Designing a minibinder for an Acetobacteraceae response regulator

The target is a response regulator from Acetobacteraceae, possibly a single domain of it: MLNGKRILVVEDEFVVSMMLEDVLTDAGAMVLGPAVSVRDALGLLDVAMLDGGVSAAVLDLRLGRENGIVVADALRKCGVPYVFTTGLGEFAELEQHEDAPVLAKPYSLRGLMQTLEKLLLDGNRFVMSPDDARQTKVPETH

The starting minibinder is: SRERLLRIFKRYMERMGVDDSYFDEVLDLVVEEIDKFLESVGGYGEIEDYMEDLVMIIKDVVDDFAEELRNQ

Structure prediction before any mutation:
Amino acid sequence: MLNGKRILVVEDEFVVSMMLEDVLTDAGAMVLGPAVSVRDALGLLDVAMLDGGVSAAVLDLRLGRENGIVVADALRKCGVPYVFTTGLGEFAELEQHEDAPVLAKPYSLRGLMQTLEKLLLDGNRFVMSPDDARQTKVPETH
Amino acid sequence: SRERLLRIFKRYMERMGVDDSYFDEVLDLVVEEIDKFLESVGGYGEIEDYMEDLVMIIKDVVDDFAEELRNQ
């Protein structure tokens, strides 16, 4: 589950943000926000990075007329992992964010939770390891 | 789950300023629309697979009801 995790939610539809808040709180997370705009999200991120940090983010790719990529840029600079949610037929260029998972709406709550748990597990394994000096090498996997 | 949908319904009713005296009436309307949706998808799959669709139904019904109250 997500006990002790701080999850930023960026979603401009109130009933969807209420759903996300409810699901994540039931899983033991602290929900930051929800933020309804790029400006709200960036402000929350700035404050949270000074007070407790952000474990991961759930980020709607389209926030009304705004592009969620701006928030993803900031999250990447802060080292915060994130998952995009996107509507049917929506498409955005994700070049520097190609490694982030994408959940197409309507996504399942199980799929969302599995994605977040994987993001949080991978992030925890990279912290403060003597093997960090070798992270410039791409692991060979098939 | 049904309990999560009820929590969201109650929160959205409060947000839209719909008095609690209407709770049962609006809930009946929401349940009717949810039943129609679930029948249209064949009744297969878990409710958790459709949660986003279902919360949007809540939004639509409550918004319509609140608008009707404002226009009376």
């Amino acid at each position: 589950m997500l006990n002790g995790k701080r999850i930023l939610v960026v979603e401009d539809e109130f009933v969807v943000s209420m759903m996300l808040e409810d699901v994540l709180t039931d899983a033991g997370a602290m929900v930051l926000g929800p933020a309804v705009s790029v400006r709200d999200a960036l402000g929350l991120l700035d404050v949270a990075m000074l007070d407790g940090g952000v474990s991961a983010a759930v980020l709607d790719l389209r926030l009304g007329r705004e592009n969620g990529i701006v928030v993803a840029d900031a999250l990447r600079k802060c080292g915060v992992p994130y998952v995009f949610t996107t509507g049917l037929g929506e498409f955005a260029e994700l070049e520097q964010h190609e490694d982030a998972p994408v959940l197409a709406k309507p996504y399942s709550l199980r799929g969302l939770m599995q994605t977040l748990e994987k993001l949080l597990l991978d992030g925890n394994r990279f912290v403060m390891s003597p093997d960090d000096a070798r992270q410039t090498k791409v692991p060979e996997t098939h | 789950s049904r309990e999560r949908l009820l929590r969201i319904f109650k929160r959205y009713m409060e947000r839209m300023g719909v008095d609690d005296s209407y709770f049962d009436e609006v809930l009946d309307l929401v349940v009717e629309e949810i039943d129609k949706f679930l029948e249209s998808v064949g009744g297969y799959g878990e409710i958790e697979d459709y949660m986003e669709d279902l919360v949007m139904i809540i939004k639509d019904v409550v918004d319509d009801f609140a608008e009707e109250l404002r226009n009376q």

Every structure and binding effect described here is computed, and none is measured.

1. Would Y12R/D49E make the binder better? Probably not; it is predicted to be far worse than the starting design, which remains the template, the best design so far. The binder's Tyr12, on helix 1, rests against target Val15 and Met18, while its Asp49, on helix 3, only grazes target Ser108. The mutant cannot be placed reliably on the target. Putting a charge against nonpolar side chains is a plausible cause, but the replacements are not tested separately.

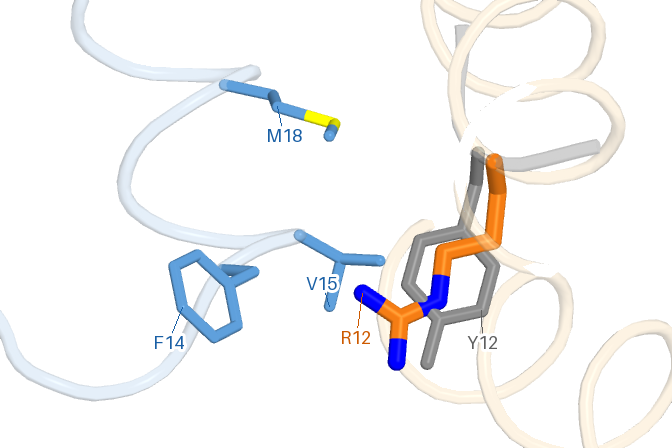
Y12R is laid onto the template's pose near target Phe14, Val15 and Met18, with the old side chain gray, the new one orange and target residues blue. Here and below, any dashes link polar atoms that lie close in one sampled model; the description keeps to bonds found in a majority of the models.

2. Is I8R expected to enhance or reduce affinity? It is expected to reduce it sharply. The binder's Ile8, on helix 1, nestles against Met18 and Met19 of a target helix, and with arginine no dependable binding mode emerges. These methionines probably offer nothing to repay the cost of stripping water from a charged group.

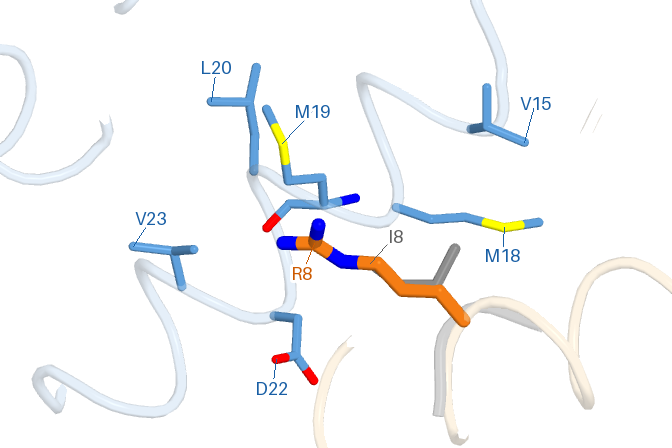
I8R is laid onto the template's pose near target Met18, Met19 and Asp22.

3. Does K59E improve complementarity with the target? No, predicted binding worsens greatly. The binder's Lys59, on helix 3, lies against target Glu13 and Val15. Glutamate still touches Val15 but brings a negative charge close to that of Glu13, so repulsion is the likely explanation.

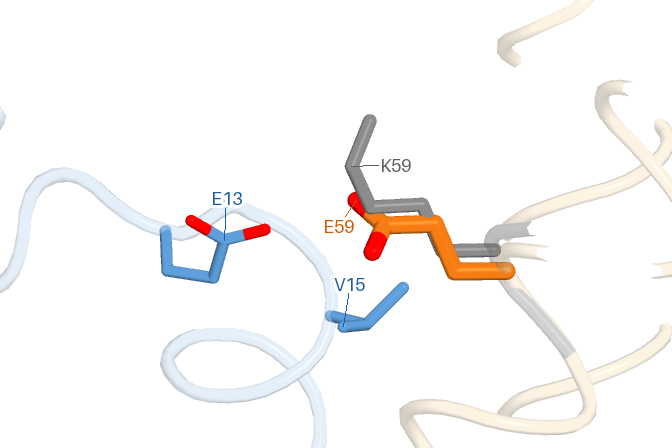
K59E is shown with target Glu13 and Val15.

4. How does K59Y look for binding? Very poor, according to the prediction. Where the template's lysine meets target Glu13 and Val15, the tyrosine mutant yields no trustworthy complex. Tyrosine carries no negative charge, so avoiding repulsion is apparently not enough. The site may need lysine's positive tip, its slender chain, or both.

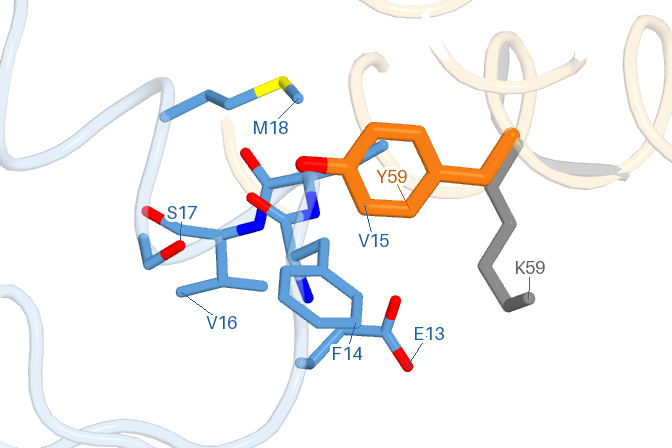
K59Y is laid onto the template's pose beside the target stretch from Glu13 to Met18.

5. In which direction does R7Y push predicted binding? Downward. The binder's Arg7, on helix 1, forms salt bridges with target Asp22 and Asp26, whereas tyrosine leans on target Met18. Binder Ile8 also gains contact with target Val15, but binder Arg11 loses its salt bridge to target Glu21. The added packing seems not to make up for the lost charge pairing.

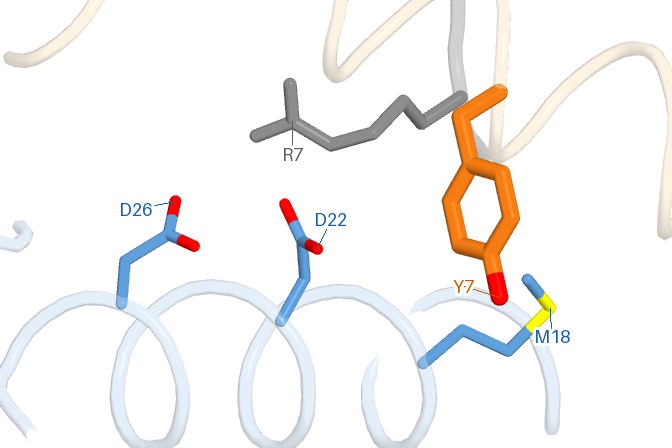
R7Y is shown with target Met18, Asp22 and Asp26.

6. Would I8M make the binder better? Probably not; predicted binding is about the same, and the template keeps isoleucine. Methionine preserves the contacts with target Met18 and Met19 and also reaches target Asp22. A flexible nonpolar chain of similar size appears to serve equally well, and the extra reach brings no evident benefit.

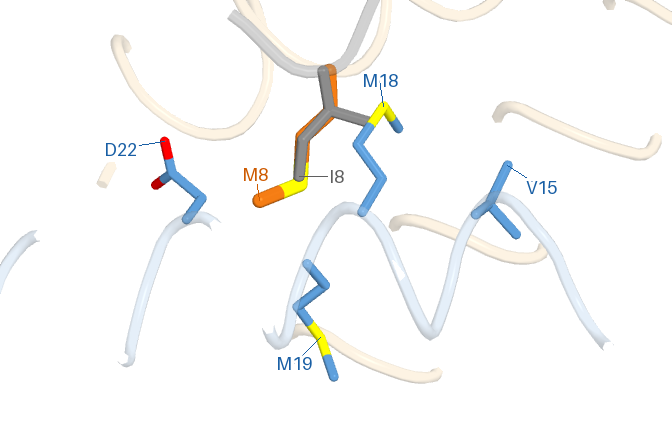
I8M is shown with target Val15, Met18, Met19 and Asp22.

7. Is I8V/K59M expected to raise or lower affinity? It is expected to lower it substantially. The mutant has no convincing position on the target. Valine shortens the side chain that meets target Met18 and Met19, while methionine keeps roughly lysine's shape but removes the positive charge beside target Glu13. Either change, or both, could be responsible.

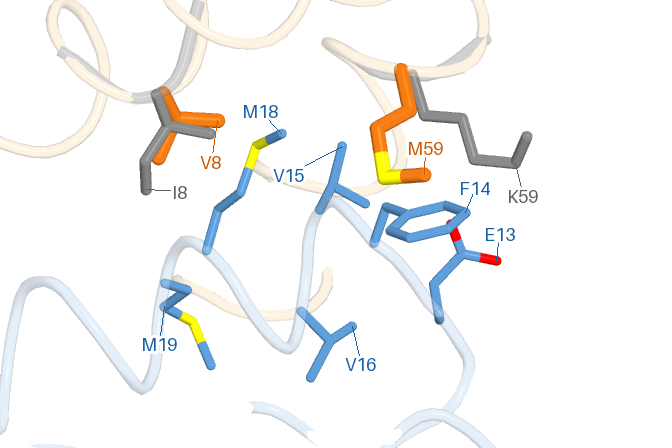
I8V/K59M is laid onto the template's pose near target Glu13, Val15, Met18 and Met19.

8. Does E48R make the interface more complementary? No, modelled binding is essentially unchanged, and the replacement is not kept. The binder's Glu48, on helix 3, only brushes target Ser108 and Leu109. Arginine puts a positive charge near target Arg110, yet with no clear penalty, perhaps because side chains at the rim can move apart and are screened by water.

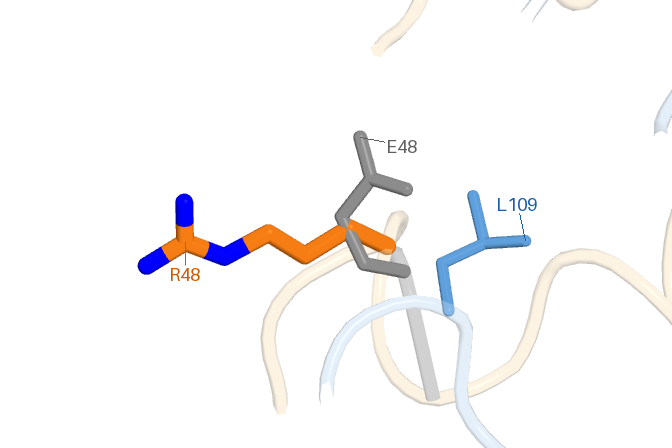
E48R is shown with target Leu109.

9. How does V55R look for binding? Very poor; predicted binding deteriorates steeply. The binder's Val55, on helix 3, fits against target Val15, Val16 and Met19, a wholly nonpolar patch. With arginine the arrangement of the two proteins becomes uncertain. A long, charged side chain probably finds neither room nor a polar partner here.

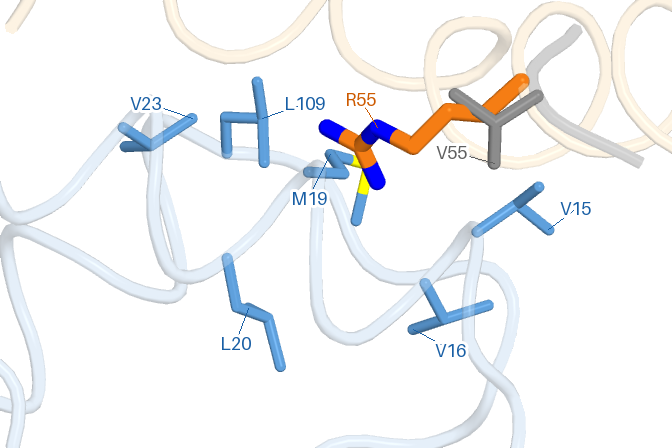
V55R is laid onto the template's pose near target Val15, Val16 and Met19.

10. Which way does R11Y/E52R push predicted binding? Far downward, with no reliable complex to inspect. In the template, Arg11 on helix 1 touches target Met18 and pairs with target Glu21. Glu52 on helix 3 touches target Val16 and Pro106 and forms a salt bridge with target Lys105. The mutant removes one charge and reverses the other, placing arginine where it could repel Lys105, but the share of each replacement is unknown.

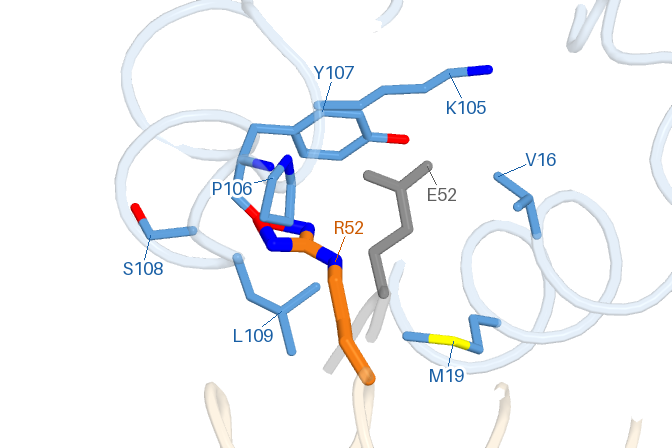
E52R is shown with target Val16, Lys105, Pro106 and Tyr107.

11. Would R7E/K59I make the binder better? Probably not; it looks far worse in the prediction, which settles on no credible binding mode. Glutamate would face target Asp22 and Asp26, the former partners of Arg7, with a charge like their own. Isoleucine removes the positive charge near target Glu13. Both positions have already suffered from single replacements, so both may contribute.

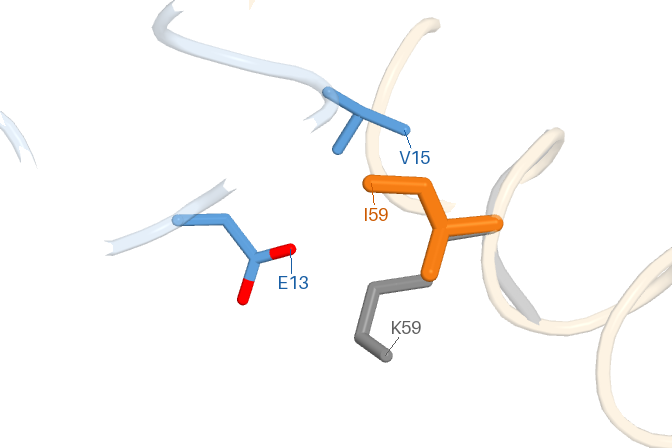
K59I is laid onto the template's pose beside target Glu13 and Val15.

12. Is Y12L/E48F expected to strengthen or weaken binding? It is expected to weaken it severely, and the mutant's placement is unreliable. Leucine stays nonpolar but lacks the broad ring that Tyr12 lays on target Val15 and Met18. Phenylalanine adds bulk where Glu48 skims target Ser108 and Leu109. Since position 48 tolerates arginine, suspicion falls on the loss of tyrosine, although that replacement is never tested alone.

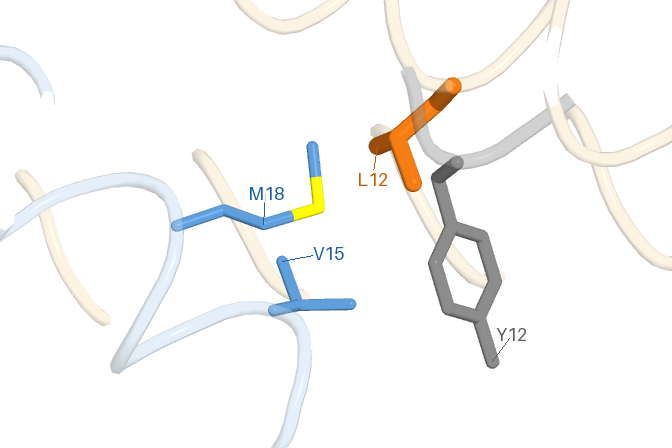
Y12L is shown with target Val15 and Met18.

13. Does R11K/V55A improve the fit to the target? No, computed binding worsens. Lysine at position 11 still touches target Met18 but does not keep the salt bridge to target Glu21. Alanine at position 55 retains target Val15 while losing Val16 and Met19, and binder Ile8 slips away from target Met18. Thinner nonpolar packing and the missing charge pair could each explain the decline.

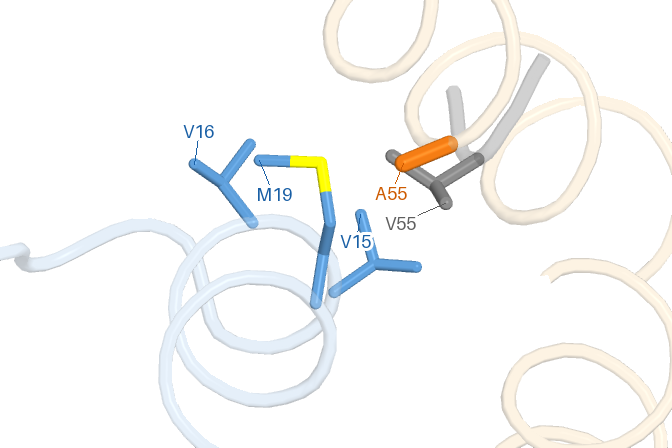
V55A is shown with target Val15, Val16 and Met19.

14. How does K59Q look for binding? Poor; predicted binding falls, though less than with glutamate or tyrosine. Glutamine keeps lysine's contact with target Val15 and makes a hydrogen bond to target Glu13. A neutral polar group thus appears to be only a partial substitute. Every replacement tried here removes the positive charge, which suggests that attraction to Glu13 matters.

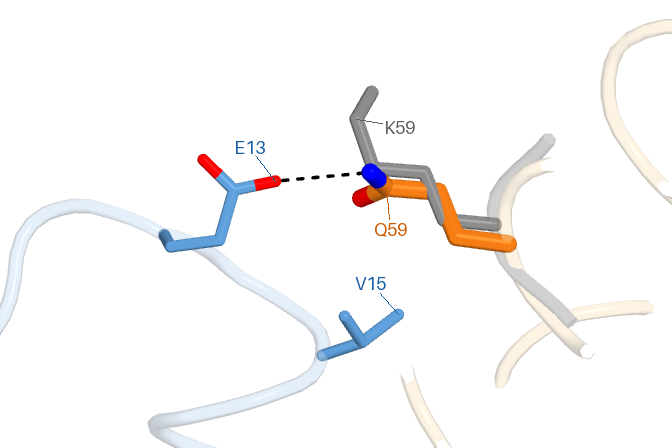
K59Q is shown with target Glu13 and Val15.

15. In which direction does I8F push predicted binding? Steeply downward. Phenylalanine is nonpolar, like the isoleucine that sits on target Met18 and Met19, yet the mutant gives no well-defined complex. Since methionine is tolerated and arginine is not, shape probably matters along with polarity, and a wide, rigid ring may not fit.

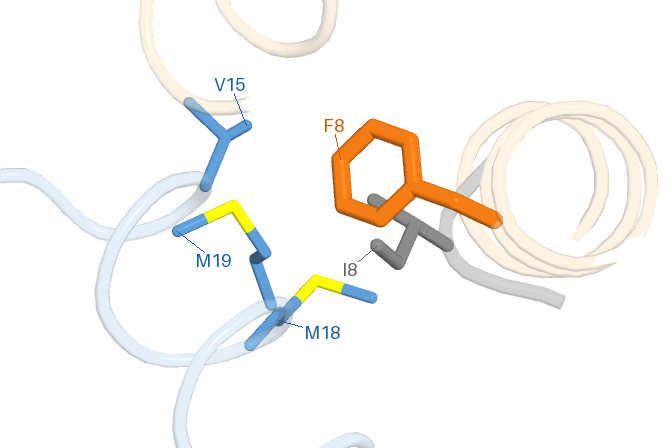
I8F is shown with target Val15, Met18 and Met19.

16. Would E48D/M51A make the binder better? Probably, yes; predicted binding improves, and this mutant becomes the template. Both replacements shorten side chains on helix 3. Whereas Glu48 hardly meets the target, Asp48 rests against target Leu109 and makes a hydrogen bond with it, backbone to backbone. Ala51 keeps the contacts of Met51 with target Met19 and Leu109, and binder Arg4 now reaches Leu109 too. Less bulk may let the helix settle closer, but neither replacement can be credited alone.

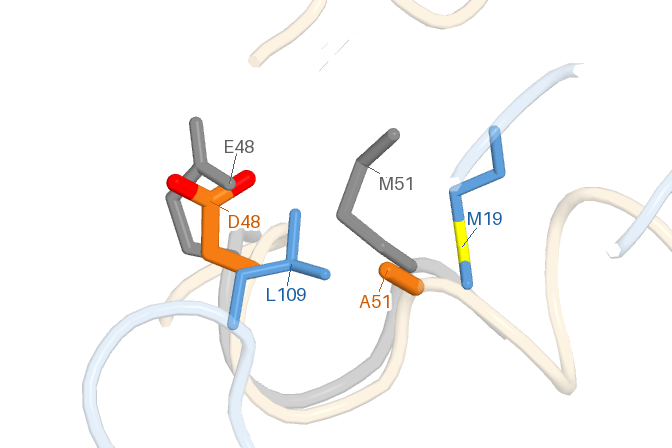
E48D/M51A is shown with target Met19 and Leu109.

17. Is E52Y expected to enhance or reduce affinity? It is expected to enhance it, and it joins E48D/M51A in the template. Glu52 touches target Val16 and forms a salt bridge with target Lys105. Tyrosine gives up that charge pair but touches both residues and extends along the target loop to Pro106 and Tyr107. Binder Asp53 gains contact with target Pro106, and binder Ile8 with target Val15. In exchange, binder Arg4 loses its salt bridge to target Asp22 and its contact with target Leu109, and binder Asp48 loses its backbone hydrogen bond. The ring's broader packing seems to outweigh these losses.

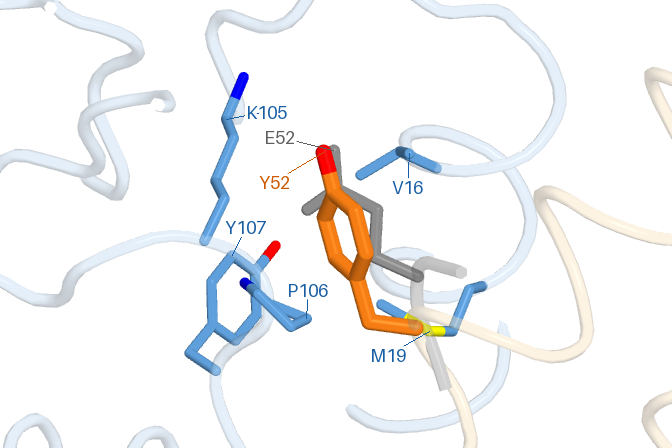
E52Y is shown with target Val16, Lys105, Pro106 and Tyr107.

18. Does M56F improve complementarity with the target? Not overall; predicted binding is about the same, so methionine stays. In the current template, Met56 on helix 3 only skirts target Glu13, Val15 and Val16, whereas phenylalanine presses against them. Binder Arg4 regains its links to target Asp22 and Leu109, and binder Arg15 reaches target Met18. However, binder Ile8 loses target Val15, and binder Tyr12 loses target Phe14. The gains and losses may simply cancel.

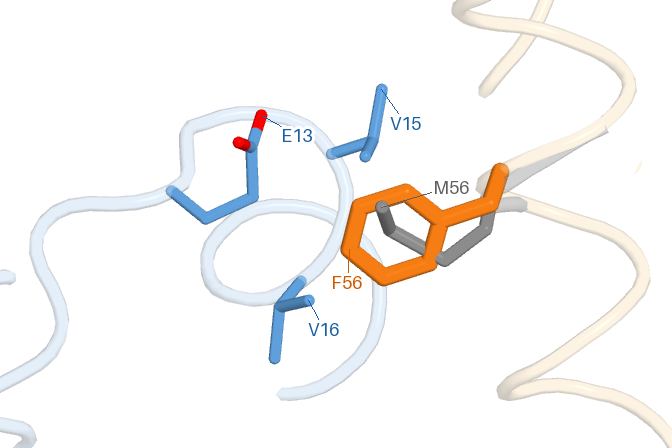
M56F is shown with target Glu13, Val15 and Val16.

19. How does E39R/G43A look for binding? Unremarkable, with predicted binding about level and the template unchanged. The binder's Glu39 lies on helix 2 and its Gly43 in a loop. Neither position makes lasting contact with the target before or after replacement, which probably explains why even a charge reversal has so little effect.

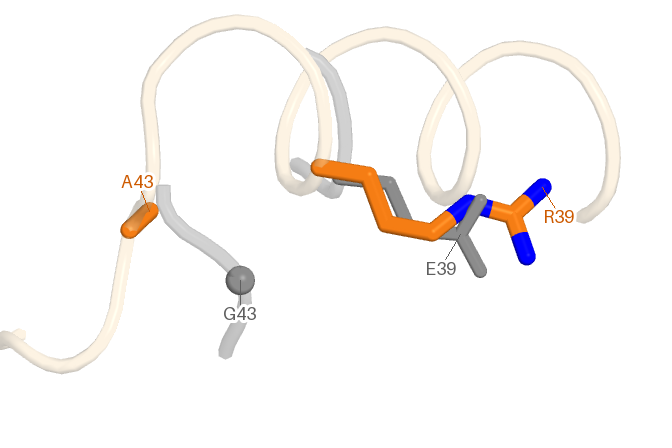
E39R/G43A is shown with no target residue close enough to be drawn.

The best design overall carries E48D/M51A/E52Y, has a confidently modelled interface and is predicted to bind better than the starting design: SRERLLRIFKRYMERMGVDDSYFDEVLDLVVEEIDKFLESVGGYGEIDDYAYDLVMIIKDVVDDFAEELRNQ

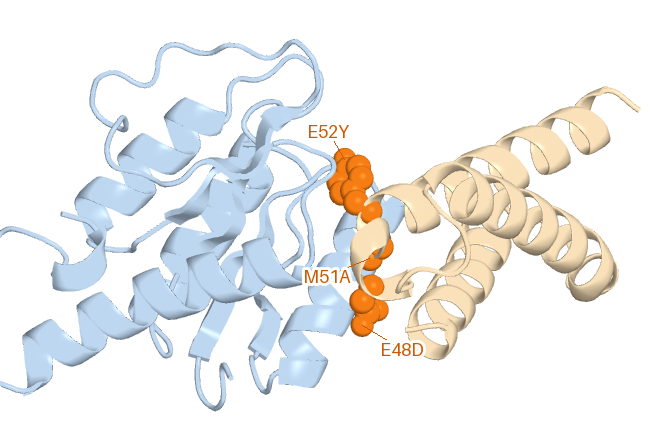
The final complex is shown with the target pale blue, the binder pale orange and the side chains that differ from the start as orange spheres.

What, then, does this target want from a binder? The predictions favor closely fitted nonpolar side chains from helices 1 and 3 over the target's helical patch of Phe14, Val15, Val16, Met18 and Met19. Binder position 8 suits isoleucine or methionine, while arginine and phenylalanine fare badly. Val55 and Tyr12 are best retained, although the evidence for Tyr12 comes only from paired replacements.

Around that patch, the predictions favor positive charges facing the target's acidic residues: binder Arg7 near target Asp22 and Asp26, and binder Lys59 beside target Glu13. Binder Arg4 also pairs with this acidic edge, and binder Arg11 and Arg15 rest on target Met18 and Phe14, respectively, though none of these is varied alone. Toward the target's Lys105 to Tyr107 loop, tyrosine at binder position 52 is preferred to glutamate, at least alongside the shorter Asp48 and Ala51, which are favored as a pair near target Leu109.

The changes to avoid, on these predictions, are charges in the nonpolar center, an aromatic ring at position 8, and loss of the positive charge at position 7 or 59. Added bulk at position 56 and the replacements away from the interface bring no predicted gain.